The target was a polymer-forming cytoskeletal protein from Gammaproteobacteria, or possibly a single domain of it.

Target sequence: MKRMNVTMQNGSVSIDGRSFTGRSICIIGDKVIVDGVEQAGELVGDIQVKVDGNVESLQTISGDVVANDIGSVTTTSGDVECQSITGNVKTISGDVRSRQIGGSVNTVSGSIKR

Its binding site lay mostly on strands, with a few loop residues, and mixed charged and polar side chains with valines. The binder was a nanobody of 125 residues, numbered here sequentially along the chain.

Starting binder: QVQLVESGGGSVQAGGSLRLSCAASGRTFRLHNTAWFRQAPGKERENVAVINWNGGSTYYAESVKGRFTISRDNAKNTVYLQMNSLKPEDTAVYYCAASSSFYGDPERESSYDYWGQGTQVTVSS

Co-folded model of the target and the binder:
């Protein structure tokens, strides 16, 4: 069902070699939805997302994300790596690595590495 | 998390060639920029070559330009350094490094989050 939701401050998102620009980028099933508009094509295989820009908030179930700066992060099992997180991090089993984390960190079994 | 292991080092006479490999593990490696650094005895570690995460651009230090080629194969999670026309001054420990960020100067060590243990290259005259 819903696999990932990225709320952008600025920039673009690369998924499966395709670039998407918008404020809300969601992945539902194998489809990318940008600002409520379903994009052509289907995603294949594991979801890995590279963000060139700043993210206000990131929620992911199992998709992995690499970004520069993120406001807040919630993950179930997807791994998240970035340079800074200004707000809170919540994970169940996904690993999160960031050089800086400004807010609170809550994890069940996921590793948090600075 | 990304882990990097270099291989392909060894001894070779000047004018020879070697191909270094950097095998990566980790689910997000193909989203990382990658570089080769080297450190000769008594010297600071220096950048040799950089390749961005999608392979679209490369950079080379002036001392190796035209002789070394960096490439990547994301299907195999591997980055290569083809070293041709080797000189004694290329003798060093070569390190693979990876960065998740678009920020920073790609020539600086501080721009890279992950490092391998290094592989020795010795070029005799």
């Amino acid at each position: 069902m819903k696999r990932m939701n990225v709320t952008m401050q600025n920039g673009s998102v690369s998924i499966d070699g395709r670039s998407f620009t918008g404020r809300s980028i969601c992945i539902i099933g194998d489809k990318v939805i940008v600002d409520g508009v379903e994009q052509a094509g289907e995603l294949v295989g594991d979801i890995q997302v590279k963000v060139d820009g700043n993210v206000e908030s990131l929620q992911t179930i199992s998709g992995d994300v690499v970004a520069n700066d993120i406001g807040s992060v919630t993950t179930t099992s997807g791994d998240v790596e970035c340079q800074s997180i200004t707000g809170n991090v919540k994970t169940i089993s996904g690993d999160v690595r960031s050089r800086q984390i400004g807010g609170s960190v809550n994890t069940v079994s996921g590793s948090i590495k600075r | 998390q990304v882990q990097l292991v270099e291989s392909g080092g060894g001894s070779v006479q000047a004018g020879g060639s070697l191909r270094l490999s950097c095998a990566a593990s980790g689910r997000t490696f193909r989203l990382h920029n990658t570089a080769w650094f080297r450190q000769a005895p008594g010297k600071e570690r220096e950048n040799v070559a950089v390749i961005n995460w999608n392979g679209g651009s490369t950079y080379y230090a002036e001392s190796v330009k035209g002789r070394f080629t960096i490439s990547r194969d994301n299907a195999k999670n591997t980055v290569y350094l083809q070293m041709n026309s080797l000189k004694p001054e290329d003798t060093a420990v070569y390190y693979c490094a990876a960065s998740s960020s678009f920020y920073g100067d790609p020539e600086r060590e501080s721009s890279y989050d992950y490092w391998g243990q290094g592989t020795q290259v010795t070029v005799s005259s």

At the outset, the binder's CDR1 met target residues Q48, K50, D64, V66 and D79, among others. CDR2 touched S14 and K50, while CDR3 stretched from K50, D52 and N68 across to E81, Q83, R97 and R99. Every structure here was modelled, so each effect on binding is a prediction rather than a measurement. The starting binder served as the first running best.

## Mutant 1: T28L and S101D

Binding-wise, the variant with T28L and S101D was predicted to be improved. In CDR1, leucine lay against the target's D64 and V66 as threonine had, offering more nonpolar surface. In CDR3, aspartate kept serine's contact with target Q83 and added a hydrogen bond to N68. Elsewhere, binder Y103 gained a hydrogen bond to target D52, while binder L31 and S100 lost their backbone hydrogen bonds to K50. Neither replacement could be credited alone, and both were carried forward.

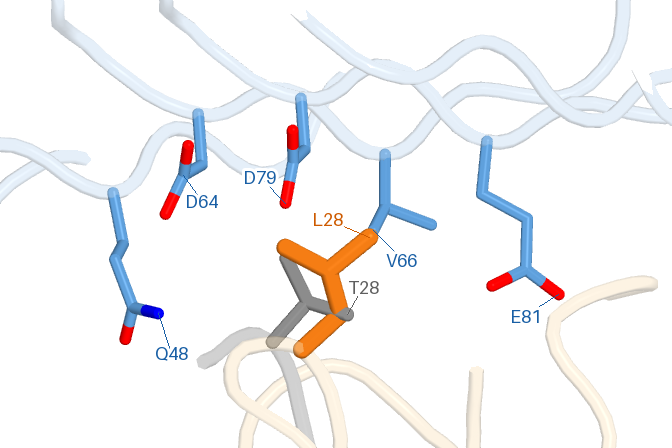
T28L is shown near target D64 and V66, with the old side chain gray, the new one orange and target residues blue. In every panel, a dashed line is a polar contact in that particular model; some don't hold up in repeat predictions, and the text doesn't count them.

## Mutant 2: L28F

L28F was predicted to weaken binding to the target greatly. Leucine had rested against target D64 and V66, but with phenylalanine the complex could not be modelled reliably. A rigid ring may have been too bulky for a spot that accepted threonine and leucine. L28 stayed.

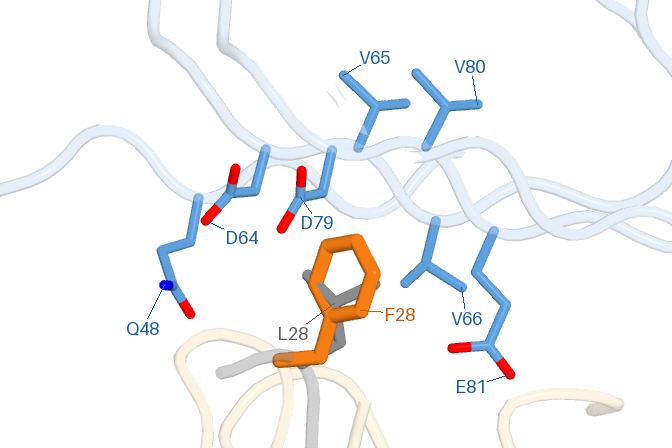
L28F is shown with target D64, V66 and their neighbors.

## Mutant 3: W53H

Relative to the running best, W53H weakened the predicted association with the target. This CDR2 tryptophan had spanned target S14 and K50, whereas histidine reached only K50. Binder R27 also fitted less closely against target D64 and D79. The smaller ring probably covered too little surface, and a new salt bridge from binder D101 to target R99 did not compensate. W53 was kept.

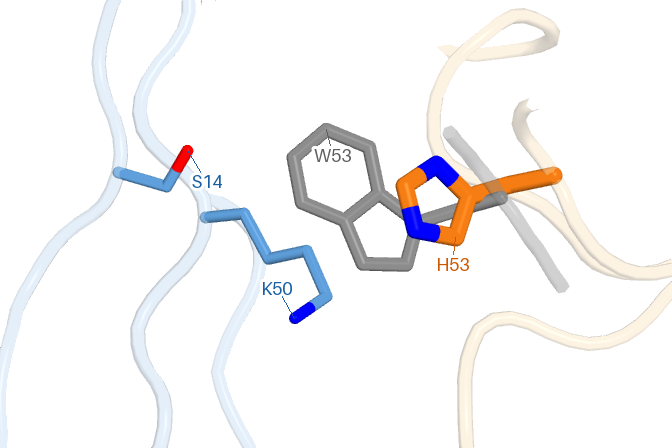
W53H is shown with target S14 and K50.

## Mutant 4: D101L

With D101L, what happened to predicted binding was that it went down. Leucine still touched target Q83, but its side chain could not make aspartate's hydrogen bond to N68. Although binder L31 and S100 recovered their backbone bonds to target K50, a polar partner for the N68 amide appeared to matter more. Aspartate remained.

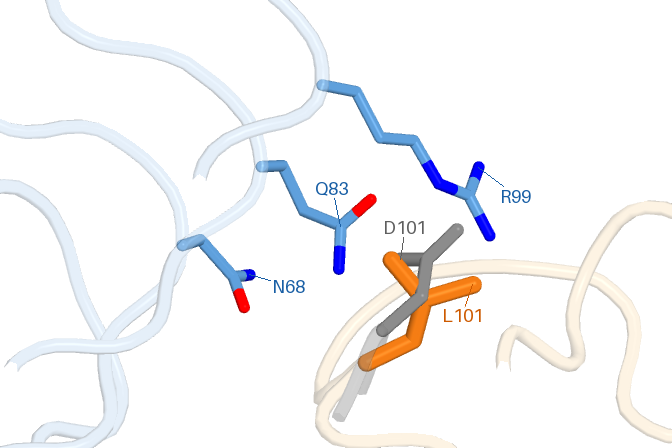
D101L is shown with target N68, Q83 and R99.

## Mutant 5: Y114G

Carrying Y114G, the binder was predicted to be severely impaired in binding compared with the running best. This CDR3 tyrosine had lain against target E81 and R97 and hydrogen-bonded to both. Glycine made no lasting contact with the target. Tyrosine likely suited these charged residues by pairing a broad ring with a hydroxyl that can both donate and accept hydrogen bonds. The replacement was dropped.

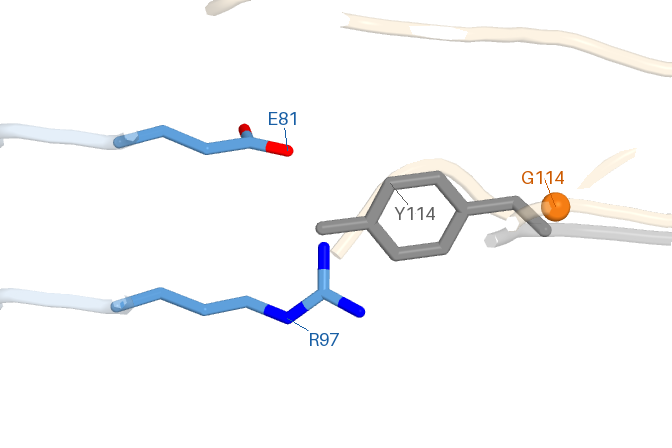
Y114G is shown with target E81 and R97.

## Mutant 6: Y114A

The binder was next modified through Y114A, and its predicted affinity fell sharply. No dependable binding arrangement emerged, so new contacts could not be assigned. Alanine is less flexible than glycine, which suggested that the shared problem was the missing tyrosine side chain at target E81 and R97, rather than a loosened backbone. Y114 stayed.

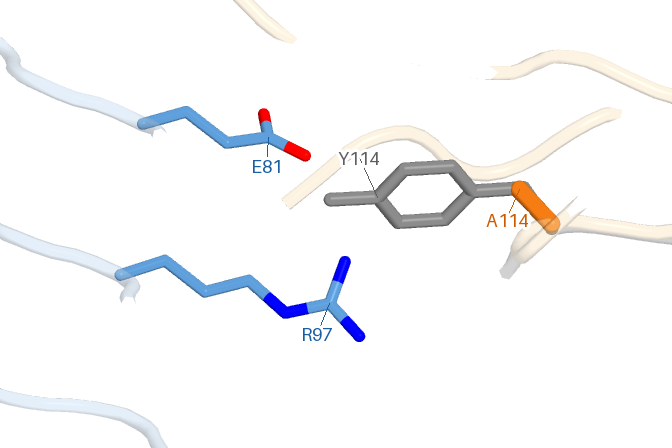
Y114A is shown beside target E81 and R97.

## Mutant 7: F102L

In terms of binding, the F102L variant was modelled as improved. Phenylalanine in CDR3 had touched target K50 and V66. Leucine touched K50 and D52 instead, preserving the backbone hydrogen bond to N68. Binder L31 and S100 also regained their backbone bonds to K50. The smaller side chain may have let both loops settle around that lysine. This mutant became the running best.

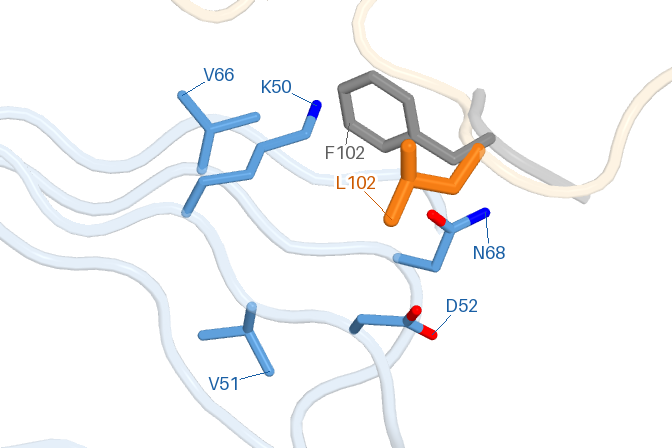
F102L is shown with target K50, D52, V66 and N68.

## Mutant 8: S111T

S111T strengthened the computed binding to the target. Serine had only grazed target R99, whereas threonine formed a hydrogen bond to it through the binder's backbone. The extra methyl group therefore probably acted indirectly, with the branched side chain steadying this stretch of CDR3 in a suitable shape. T111 was carried forward.

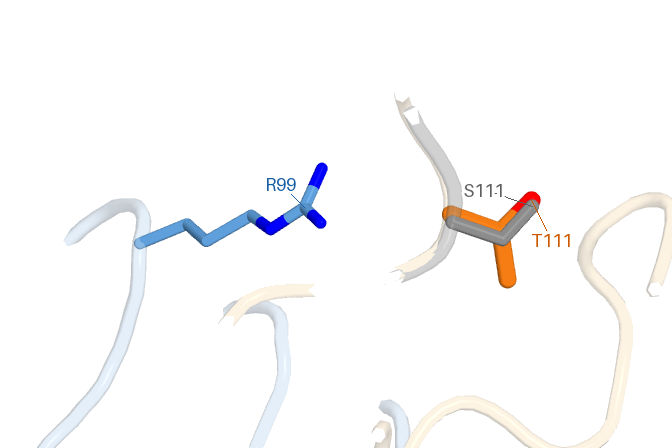
S111T is shown with target R99.

## Mutant 9: L31D

Against the running best, L31D greatly weakened the modelled association. This CDR1 leucine had nestled among target Q48, K50 and V66, with its backbone hydrogen-bonded to K50. The aspartate mutant yielded no trustworthy model of the complex. Despite the nearby lysine, a short charged group was probably a poor substitute for a close nonpolar fit. L31 was retained.

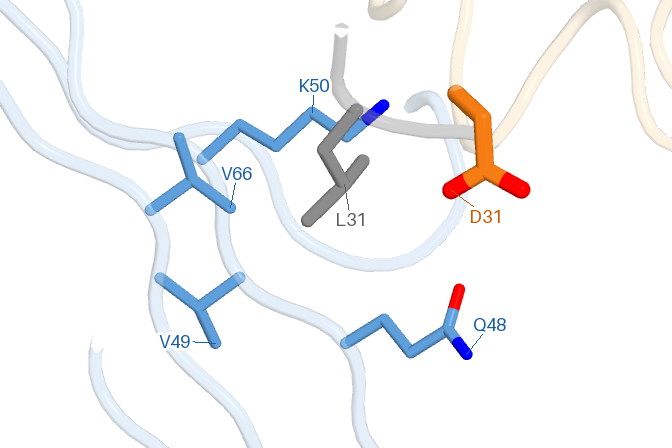
L31D is shown with target Q48, K50 and V66.

## Mutant 10: Y103H

What followed from Y103H was that predicted binding went down. The CDR3 tyrosine had leaned on target N68 while hydrogen-bonding to D52 and the backbone of G53. Histidine still touched N68 and now hydrogen-bonded to it, but lost the bonds to D52 and G53. It presumably lacked the reach of tyrosine's hydroxyl. Y103 stayed.

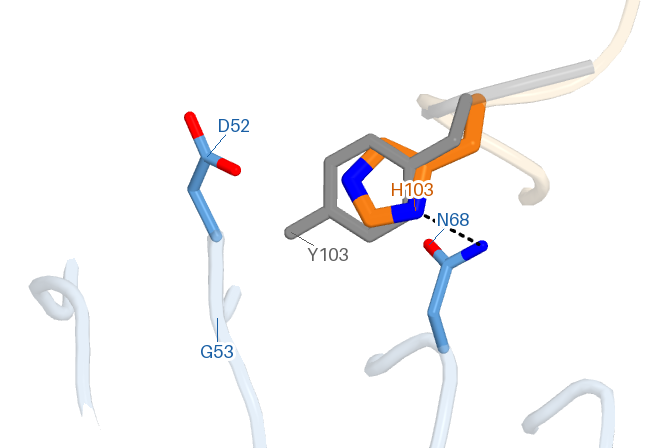
Y103H is shown with target D52, G53 and N68.

## Mutant 11: L28T and Y103T

Carrying L28T and Y103T, the binder was expected to bind far less well than the running best. Threonine at position 28 touched target D64 and V66, just as leucine had. Threonine at 103 offered only a hydrogen bond to N68, giving up the ring contact and the bonds to D52 and G53. That loss echoed Y103H, but the damage could not be apportioned between the replacements. Neither was kept.

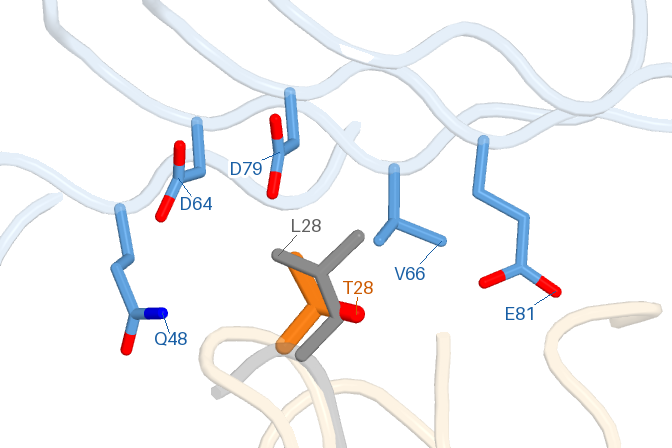
L28T is shown with target D64, V66 and nearby residues.

## Mutant 12: L31I

With L31I as the modification, the binder's computed affinity fell steeply. Leucine's contacts with target Q48, K50 and V66 gave way to a complex too uncertain to interpret. Isoleucine has the same size and similar hydrophobicity, but branches closer to the backbone. The position thus seemed to require a particular shape as well as nonpolar character. Leucine remained.

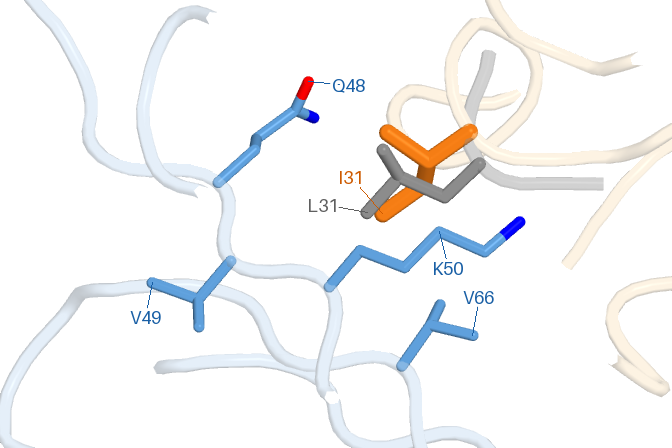
L31I is shown among target Q48, V49, K50 and V66.

## Mutant 13: Y112D

Binding-wise, the Y112D variant was predicted to be badly impaired. Both tyrosine and aspartate merely brushed target R99, and the new negative charge made no salt bridge, so the local contacts did not explain the result. Farther away, binder S100 lost its hold on target E81, and CDR1 contacts shifted. Tyrosine may have supported the conformation of CDR3, and it was retained.

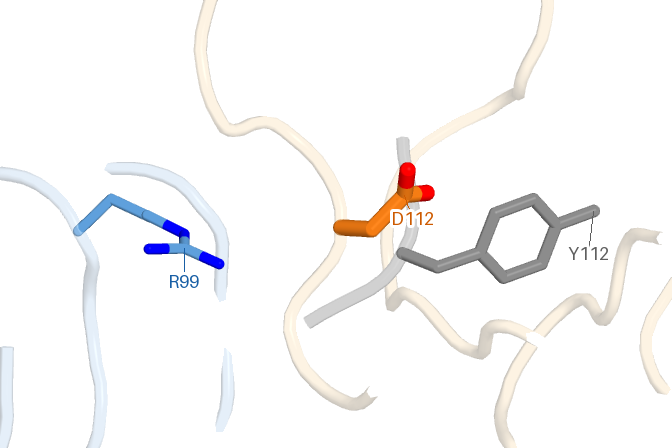
Y112D is shown with target R99.

## Mutant 14: L31Y

L31Y markedly weakened predicted binding to the target. Tyrosine kept leucine's neighbors, added target V49 and hydrogen-bonded to the backbone of Q48. However, the backbone bonds from binder positions 31 and 100 to target K50 disappeared, as did the bond from R27 to Q48 and the contact of W53 with S14. The larger ring apparently displaced its surroundings. L31 stayed.

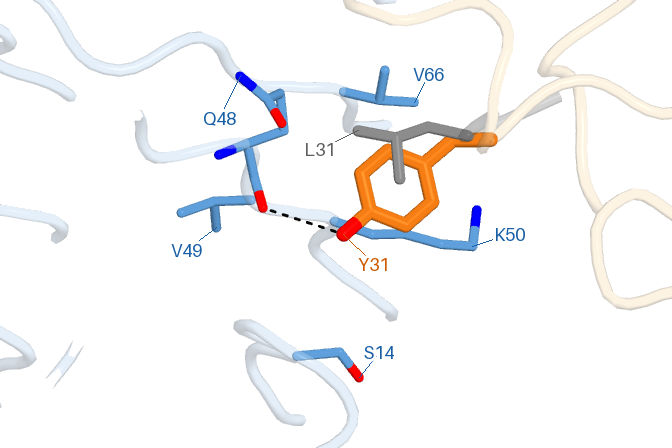
L31Y is shown with target S14, Q48, V49, K50 and V66.

## Mutant 15: L102Y

Relative to the running best, L102Y was computed to weaken the association severely. Tyrosine touched target K50 and V66, as phenylalanine had earlier, leaving D52 and losing the backbone bond to N68. The backbone bonds from binder L31 and S100 to target K50 went too. A ring seemed to fit less comfortably than leucine here, and the hydroxyl may have added to the crowding. L102 was kept.

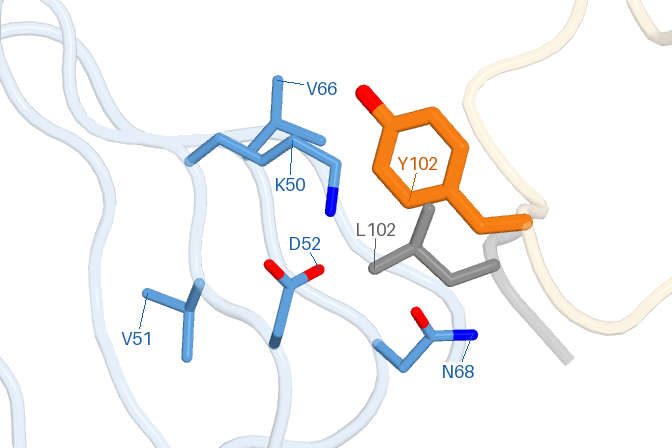
L102Y is shown with target K50, D52, V66 and N68.

## Mutant 16: L31F and S100F

With L31F and S100F, modelled binding went far down. Phenylalanine at 31 added a contact with target V49 but lost the backbone bond to K50. In CDR3, phenylalanine at 100 lay against target E81 and C82, sacrificing serine's hydrogen bonds to K50, E81 and Q83. Binder D101 also lost N68 and Q83. Either ring could have crowded the interface, and both replacements were discarded.

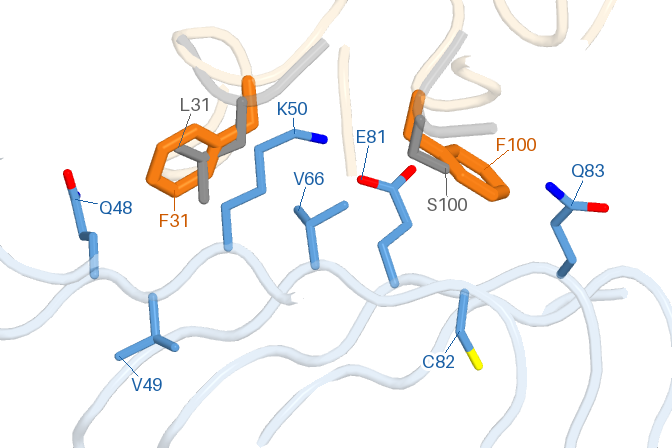
S100F and L31F are shown with target Q48, K50, V66, E81 and Q83.

## Mutant 17: R30N

Carrying R30N, the binder was essentially unchanged in predicted binding from the running best. The CDR1 arginine had only skimmed target Q48, and asparagine made no persistent contact, suggesting a peripheral position. Meanwhile, target R97 exchanged its contacts with binder Y114 for a salt bridge with D113. The replacement was not adopted.

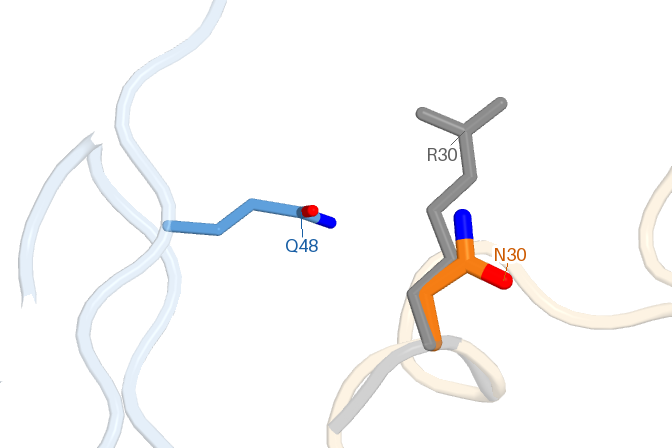
R30N is shown with target Q48.

## What the target wanted

The best design overall was mutant 8, carrying T28L, S101D, F102L and S111T. It was predicted to bind far better than the starting nanobody, and its interface was modelled with confidence.

Final binder: QVQLVESGGGSVQAGGSLRLSCAASGRLFRLHNTAWFRQAPGKERENVAVINWNGGSTYYAESVKGRFTISRDNAKNTVYLQMNSLKPEDTAVYYCAASSDLYGDPERESTYDYWGQGTQVTVSS

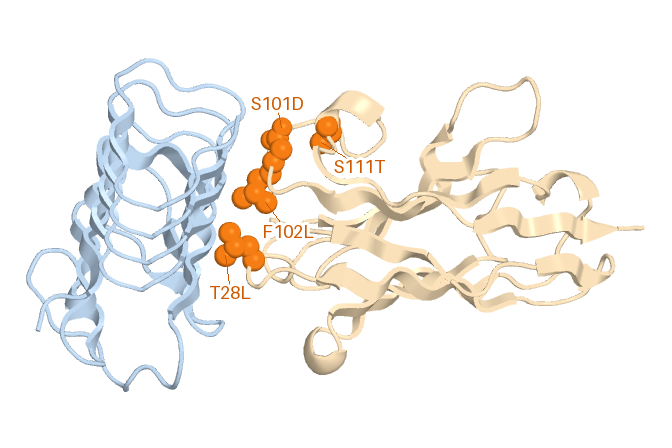
The final complex is shown with the target pale blue, the binder pale orange and side chains that differ from the start as orange spheres.

The predictions favored leucine at binder positions 31 and 102, flanking target K50, and at 28, against D64 and V66. They favored large aromatics elsewhere: W53 across target S14 and K50, Y103 reaching D52 and G53, and Y114 against E81 and R97. Y112 was also worth keeping, although it made little direct contact.

Among polar positions, the models favored D101 for its hydrogen bond to target N68 and T111 for its backbone bond to R99. Binder S100 linked target K50, E81 and Q83, but was never replaced alone. The salt bridges from binder R27 to target D64 and D79, and from D113 to R99, went untested, while position 30 tolerated asparagine.

The predictions argued against rings at 28, 31 and 102, aspartate at 31 and 112, isoleucine at 31, leucine at 101, and smaller side chains at 53, 103 and 114. Overall, they favored compact leucines around the target's K50 and V66, with large aromatics and hydrogen-bonding groups covering the polar surface beside them.